Q: The target is a putative pre-16S rRNA nuclease from an Erysipelotrichaceae bacterium.

Target: MRSIALDVGTKTVGVAISDLSGFLASPLVTLRFESEDYDHALDQIEALLKEYPVNAIILGYPKHMNGSIGDGGRRSEFFKEEIEKFTNIPVILWDERLTTVSAHKSLMQNNMRNEKRKKVIDQVAAVTMLQEYLDQQRNKEQVNGRK

Starting binder: DEEEEKFKKIKKYLEELIEKIKKKLKKLIKESGSKEAEEFLDRNMKLLKDLVDALDPSEVVFYAELIIKFLKLIFRKIIEYLEEERRRRLAEAQ

The two are predicted to dock like this:
């Protein structure tokens, strides 16, 4: 079964999707919306979920290194709550603190002027996060299947 | 200047490395005939090329390690996927 990953910002959602066997993560699309028009973002997410049947939604969950929640984390919590209103697919918050891409993205976004670069970094973040999730699921299956 | 020359050299190195790895992996995928592995390679390599194209001198050294790690990941996942497909095909033939 496919899984989908969402990296939500204030103007974009980076989207990655797995293959049918849940082994390989690939970039799918970057969704765009007017700054903080989250209703428009949610409409586009709902349309994607109808087009691509998935059994898990992996939602990036940025935290400060000390574990506290900033605006990005609150945005992710909001999206999880809203997505759960139109689907029964589990929404899994994925901690981004230790991923190299998420750390670099935070530092670079304050100085970014290149819209193409923002889209690419969002997609790399989504793919990396989804691949980490898929690898973790396979490790669990391997351990459980050997017991 | 010196910083711009370093940027051009690193960028060119990354572009050549991405293309070299892509060509090697395409050969392996063609031998297996896996459409899923081919789509994965094409999408992720295009993403990496777009990332290199979007960099500027202040970022290239910072992201070079990330790009190389992502290339290694792509290589490893394709090898693992093709081995899993081969095992499945052998089991079905028996």
């Amino acid at each position: 079964m496919r899984s989908i990953a969402l990296d939500v910002g204030t103007k974009t959602v980076g989207v990655a999707i797995s293959d049918l066997s849940g082994f390989l993560a690939s970039p799918l699309v970057t969704l765009r919306f007017e700054s903080e028009d989250y209703d428009h973002a949610l409409d586009q997410i709902e349309a994607l979920l109808k087009e691509y049947p998935v059994n898990a939604i992996i939602l990036g969950y940025p935290k400060h290194m000390n574990g506290s929640i900033g605006d990005g984390g609150r945005r992710s919590e909001f999206f999880k709550e809203e997505i759960e209103k139109f689907t029964n697919i589990p929404v899994i918050l994925w901690d981004e603190r230790l991923t190299t891409v998420s750390a670099h993205k935070s530092l670079m976004q304050n100085n970014m002027r290149n819209e193409k670069r923002k889209k690419v970094i969002d997609q790399v973040a989504a793919v990396t996060m989804l691949q980490e999730y898929l690898d973790q699921q396979r490790n669990k299956e391997q351990v459980n299947g050997r017991k | 200047d010196e910083e711009e020359e370093k940027f051009k050299k690193i960028k060119k190195y990354l572009e050549e490395l991405i293309e070299k790895i892509k060509k090697k992996l395409k050969k392996l995928i063609k031998e297996s005939g896996s459409k899923e592995a081919e789509e994965f390679l094409d999408r992720n390599m295009k993403l990496l090329k777009d990332l290199v194209d979007a960099l500027d001198p202040s970022e290239v050294v910072f992201y070079a390690e990330l790009i190389i790690k992502f290339l290694k990941l792509i290589f490893r996942k394709i090898i693992e996927y093709l081995e899993e497909e081969r095992r499945r095909r052998l089991a079905e033939a028996q």

All structures and binding effects here are predicted rather than measured.

What does E84A, in the binder's third helix, do?

A: It ranks about level with the starting binder, which remains the template for further edits. The glutamate has no steady contact to lose, and alanine only grazes target F23.

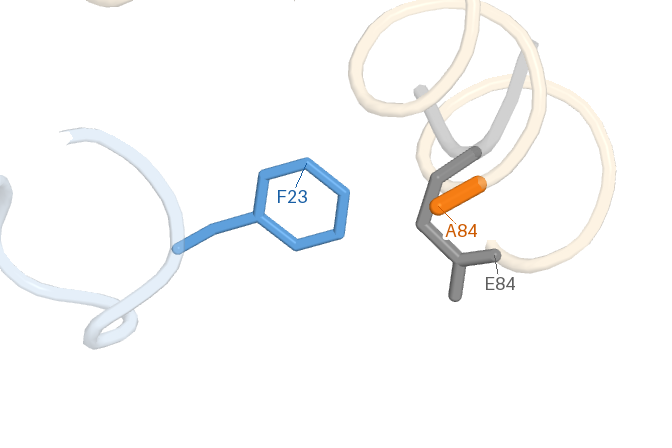
E84A beside target F23, with the old side chain gray, the new one orange and target residues blue. Here and below, any dashes link polar atoms that lie close in one sampled model; the text follows the consensus of the predictions, so the two can differ.

Q: What about L51I, in helix 2?

A: It ranks worse. Leucine rests against target V120, and isoleucine keeps that contact while adding V124, so the contacts don't explain the drop. The branch near isoleucine's backbone may suit this helical site less well.

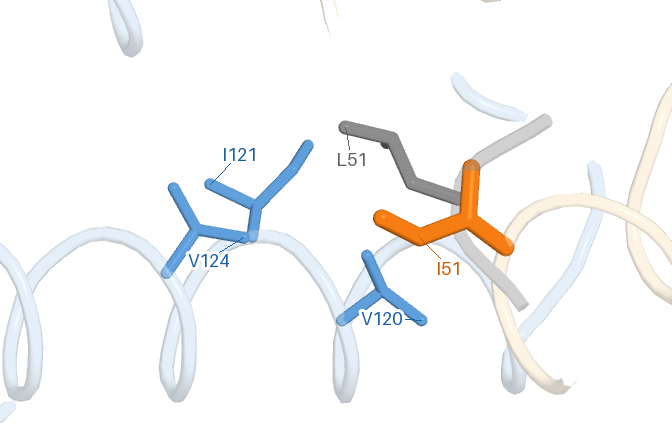
L51I with target V120, I121 and V124.

Q: How does F40D+N44S+Y63S+K77M, spanning both helices, fare?

A: This mutant is a poorer predicted binder, and its pose shifts. Binder position 40 leaves target L24 and A25 for a salt bridge with R2, but sits near the like-charged D19. S44 and S63 lose hydrogen bonds to the backbone of target A25 and H104, respectively, and M77 loses the salt bridge to target D135. Any of these could contribute.

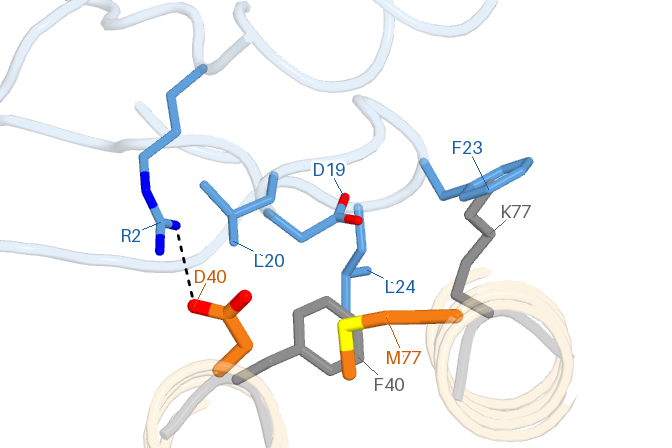
K77M and F40D with target R2, D19, L20, F23 and L24, the old binder overlaid on the new pose.

Q: And K77M alone?

A: It is expected to reduce affinity. Methionine retains lysine's contacts with target F23, L24 and Q131, but cannot pair with D135. Binder R43 also loses its hydrogen bond to the backbone of target P27. Lysine probably suits this site because it offers both a long nonpolar stem and a charged tip.

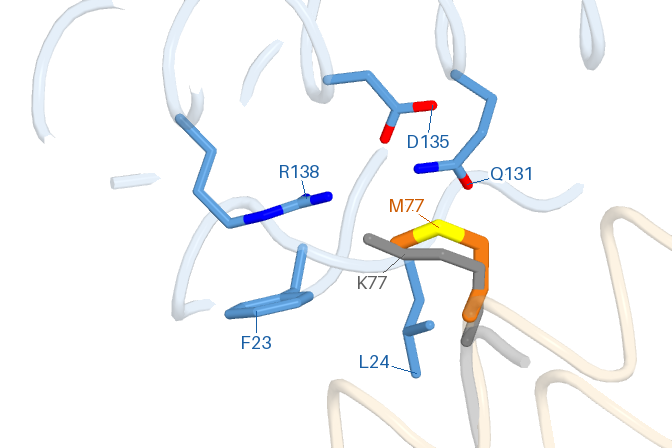
K77M with target F23, L24, Q131, D135 and R138.

Q: What happens with F40T, in helix 2?

A: The ranking hardly moves, and the template stays. The smaller threonine still touches target L24 but loses A25, and binder R43 gives up its hydrogen bond to target P27. New contacts from binder E36 to target D19 and L20 may compensate.

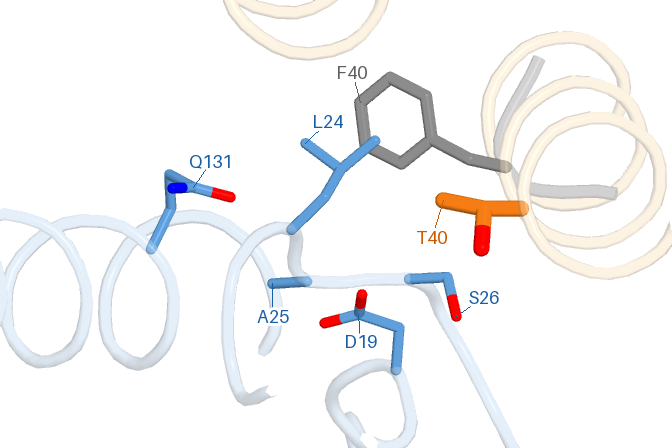
F40T with target D19, L24, A25, S26 and Q131.

Q: What of N44L+D50P+A54Q+D56I, in helix 2 and the following loop?

A: It ranks far worse. L44 cannot hydrogen-bond through its side chain to target A25, and I56 loses the salt bridge with target R117, although Q54 gains a hydrogen bond to that arginine's backbone. Proline at binder position 50 only skims target V120 and may distort the helix. The edits' separate effects are unresolved.

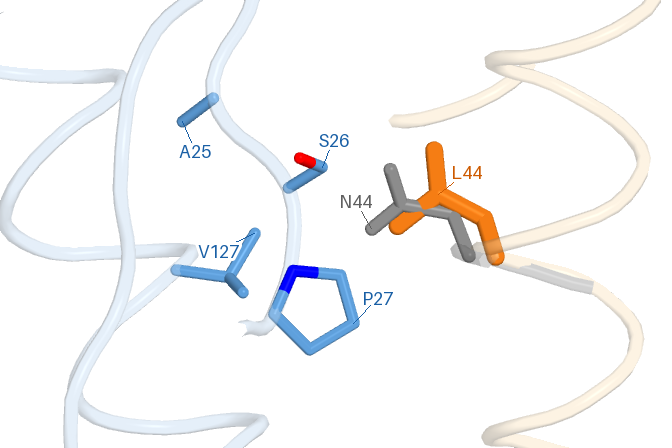
N44L with target A25, S26, P27 and V127.

Q: And A37L+L47H+F62Y+Y81L, across both helices?

A: This is a far poorer predicted binder. It cannot be placed reliably on the target, so its contacts are unknown. In the template, L47 nestles among target P27, V120, Q123 and V124, a mostly nonpolar patch that plausibly disfavors histidine. The other edits alter residues near target F23, L24 and H104, and may share the blame.

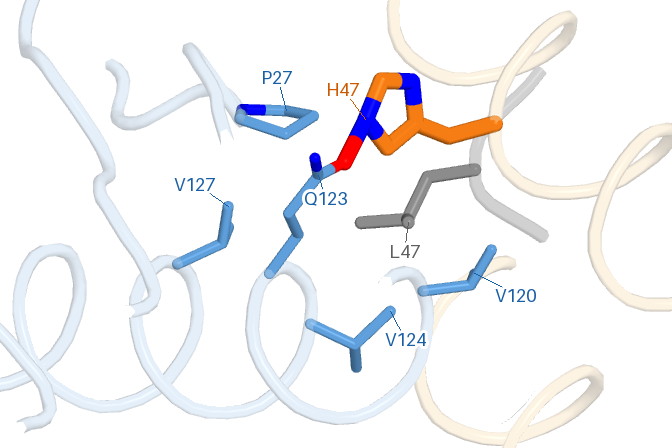
L47H with target P27, V120, Q123, V124 and V127.

Q: How does R43A+N44A+L51M+K77R compare?

A: It is expected to hurt greatly. The alanines remove hydrogen bonds to the backbone of target P27 and A25, which may loosen helix 2 from that strand. M51 adds target V124, while binder L47 loses target V120. R77 keeps the salt bridge to target D135 but approaches the positively charged R138.

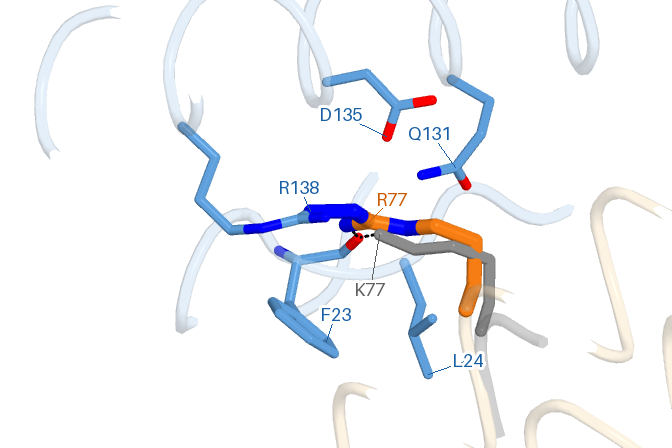
K77R with target F23, L24, Q131, D135 and R138.

Q: What does D50N do in helix 2?

A: Predicted affinity is essentially unchanged, so the edit is not kept. Both side chains lean against target V120, suggesting that the negative charge matters little here.

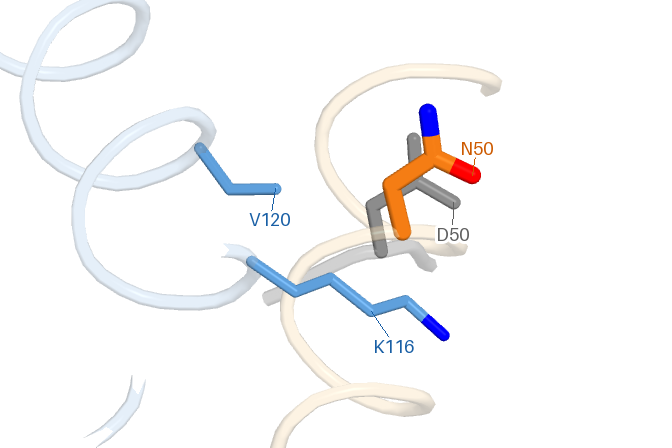
D50N with target K116 and V120.

Q: What about F40H+R43A+F62S+Y81F?

A: It ranks better and becomes the template. H40 still lies against target L24 and adds hydrogen bonds to S26 and the backbone of A25, which a phenylalanine ring cannot make. A43 touches target P27 without arginine's hydrogen bond. In helix 3, S62 gives up target H104 and just brushes L107, while F81 keeps target F23 and L24. Histidine is a plausible source of the gain, but no mutant isolates it.

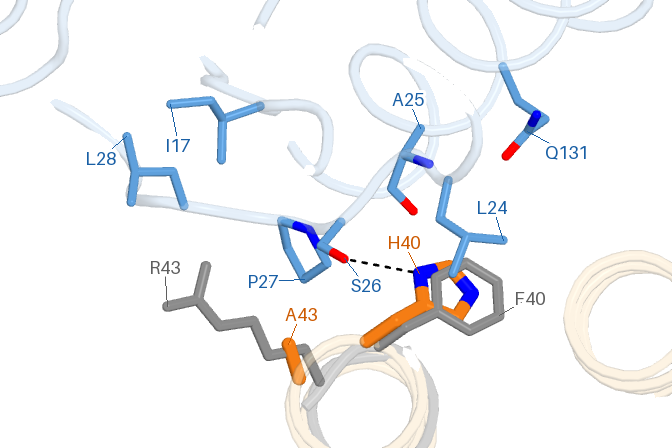
F40H and R43A with target I17, L24, A25, S26, P27, L28 and Q131.

Q: On that template, how does D50E+A54L+E59F+Y63H do?

A: It ranks about the same and is not carried forward. E50 and L54 make more contact with target V120, and F59, in the loop, settles against target N111. H63 keeps target M108 and adds L107, but loses tyrosine's hydrogen bond to R117. Gains and losses may cancel.

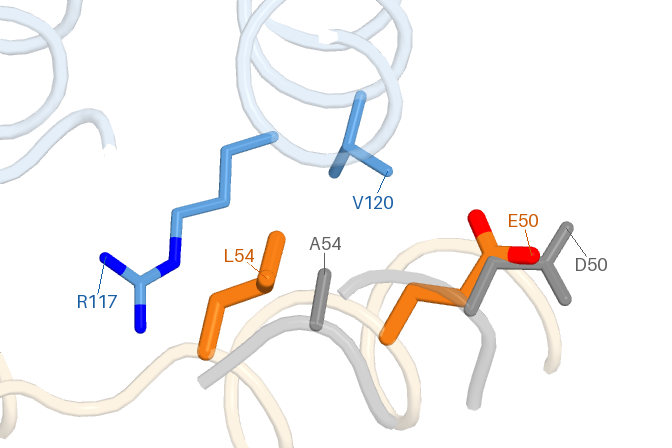
A54L and D50E with target R117 and V120.

Q: And H40L+D50R+A54V+K77Y?

A: This mutant is expected to reduce affinity. L40 touches target D19 and loses histidine's hydrogen bonds to A25 and S26. Y77 replaces the salt bridge to target D135 with a hydrogen bond. R50 and the backbone of V54 gain hydrogen bonds to target Q123 and R117, respectively, apparently too little to compensate.

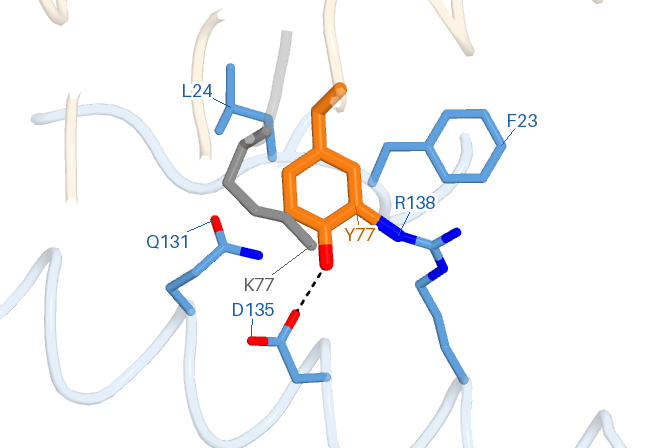
K77Y with target F23, L24, Q131, D135 and R138.

Q: What does E36T, in helix 2, change?

A: It gives a better predicted binder, which becomes the template. Glutamate only grazes target L24, whereas threonine sits against D19. A short, neutral side chain may be a better neighbor for that aspartate. Farther away, the backbone of binder A54 gains a hydrogen bond to target R117, while binder Y63 loses contact with it, so the benefit could be partly indirect.

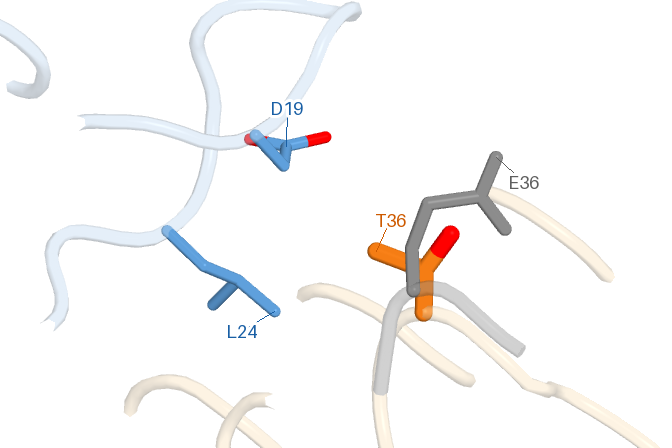
E36T with target D19 and L24.

Q: How about A54E, at the end of helix 2?

A: It is expected neither to help nor to hurt, and alanine stays. Glutamate keeps the contacts with target R117, hydrogen-bonds to N114 and touches K116. These additions bring no evident benefit, and the backbone hydrogen bond to R117 forms with either residue.

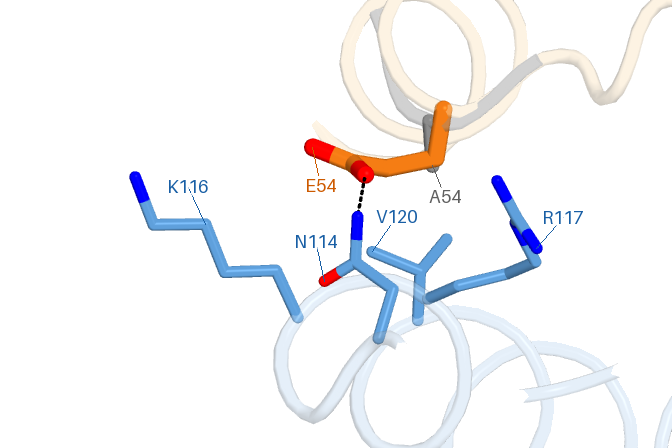
A54E with target N114, K116, R117 and V120.

Q: And L51Q+L55M+E59R+E80L?

A: It ranks on a par with the template, which is retained. Q51 keeps target V120 and adds V124. In the loop, M55 preserves the backbone hydrogen bond to target R117, and R59 meets target N110. L80, like the glutamate before it, touches target F23. Preserving these contacts may explain the tolerance.

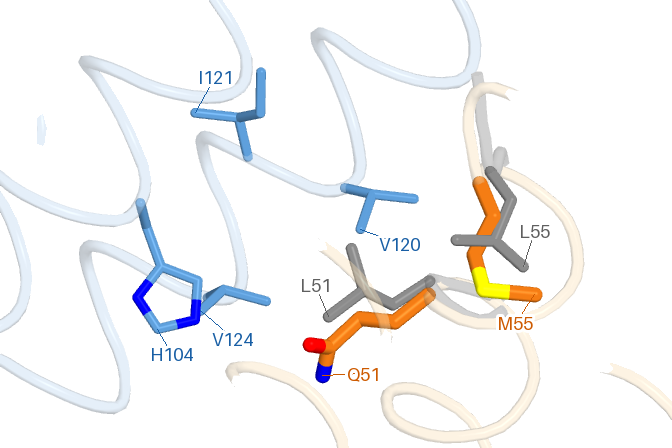
L51Q and L55M with target H104, V120, I121 and V124.

Q: Which design ranks best overall?

A: The one carrying E36T+F40H+R43A+F62S+Y81F. It ranks better than the start and has a confidently predicted interface.

Final binder: DEEEEKFKKIKKYLEELIEKIKKKLKKLIKESGSKTAEEHLDANMKLLKDLVDALDPSEVVSYAELIIKFLKLIFRKIIEFLEEERRRRLAEAQ

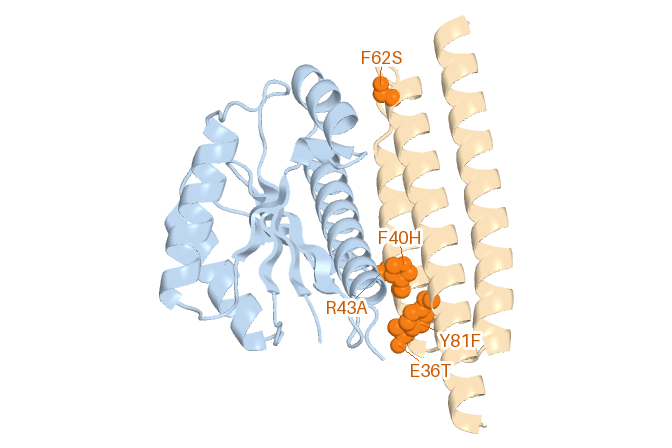
The final complex, with the target pale blue, the binder pale orange and side chains that differ from the start as orange spheres.

Q: What does this target want from a binder?

A: The predictions favor two helices that cover its nonpolar patches and pair with nearby polar groups. On binder helix 2, that means a small, neutral threonine at 36 beside target D19, hydrogen-bonding side chains such as H40 and N44 along the target's A25–S26 strand, and leucines at 47 and 51 over the patch around target V120. Support for H40, N44 and L47 comes only from combined edits and modelled contacts.

The binder backbone at 54 and 55 holds target R117. On helix 3, the predictions favor lysine at 77, pairing with target D135. They also place large hydrophobic side chains at 63 and 66 against target M108, at 70 against V124 and V127, and at 81 against F23 and L24, though none of these is varied alone.

Binder positions 50, 54 and 84 tolerate the single edits tried. The predictions argue against isoleucine at 51 and losing the charge at 77. More tentatively, they disfavor aspartate or leucine at 40, losing the hydrogen bond at 44, histidine at 47 and proline within helix 2.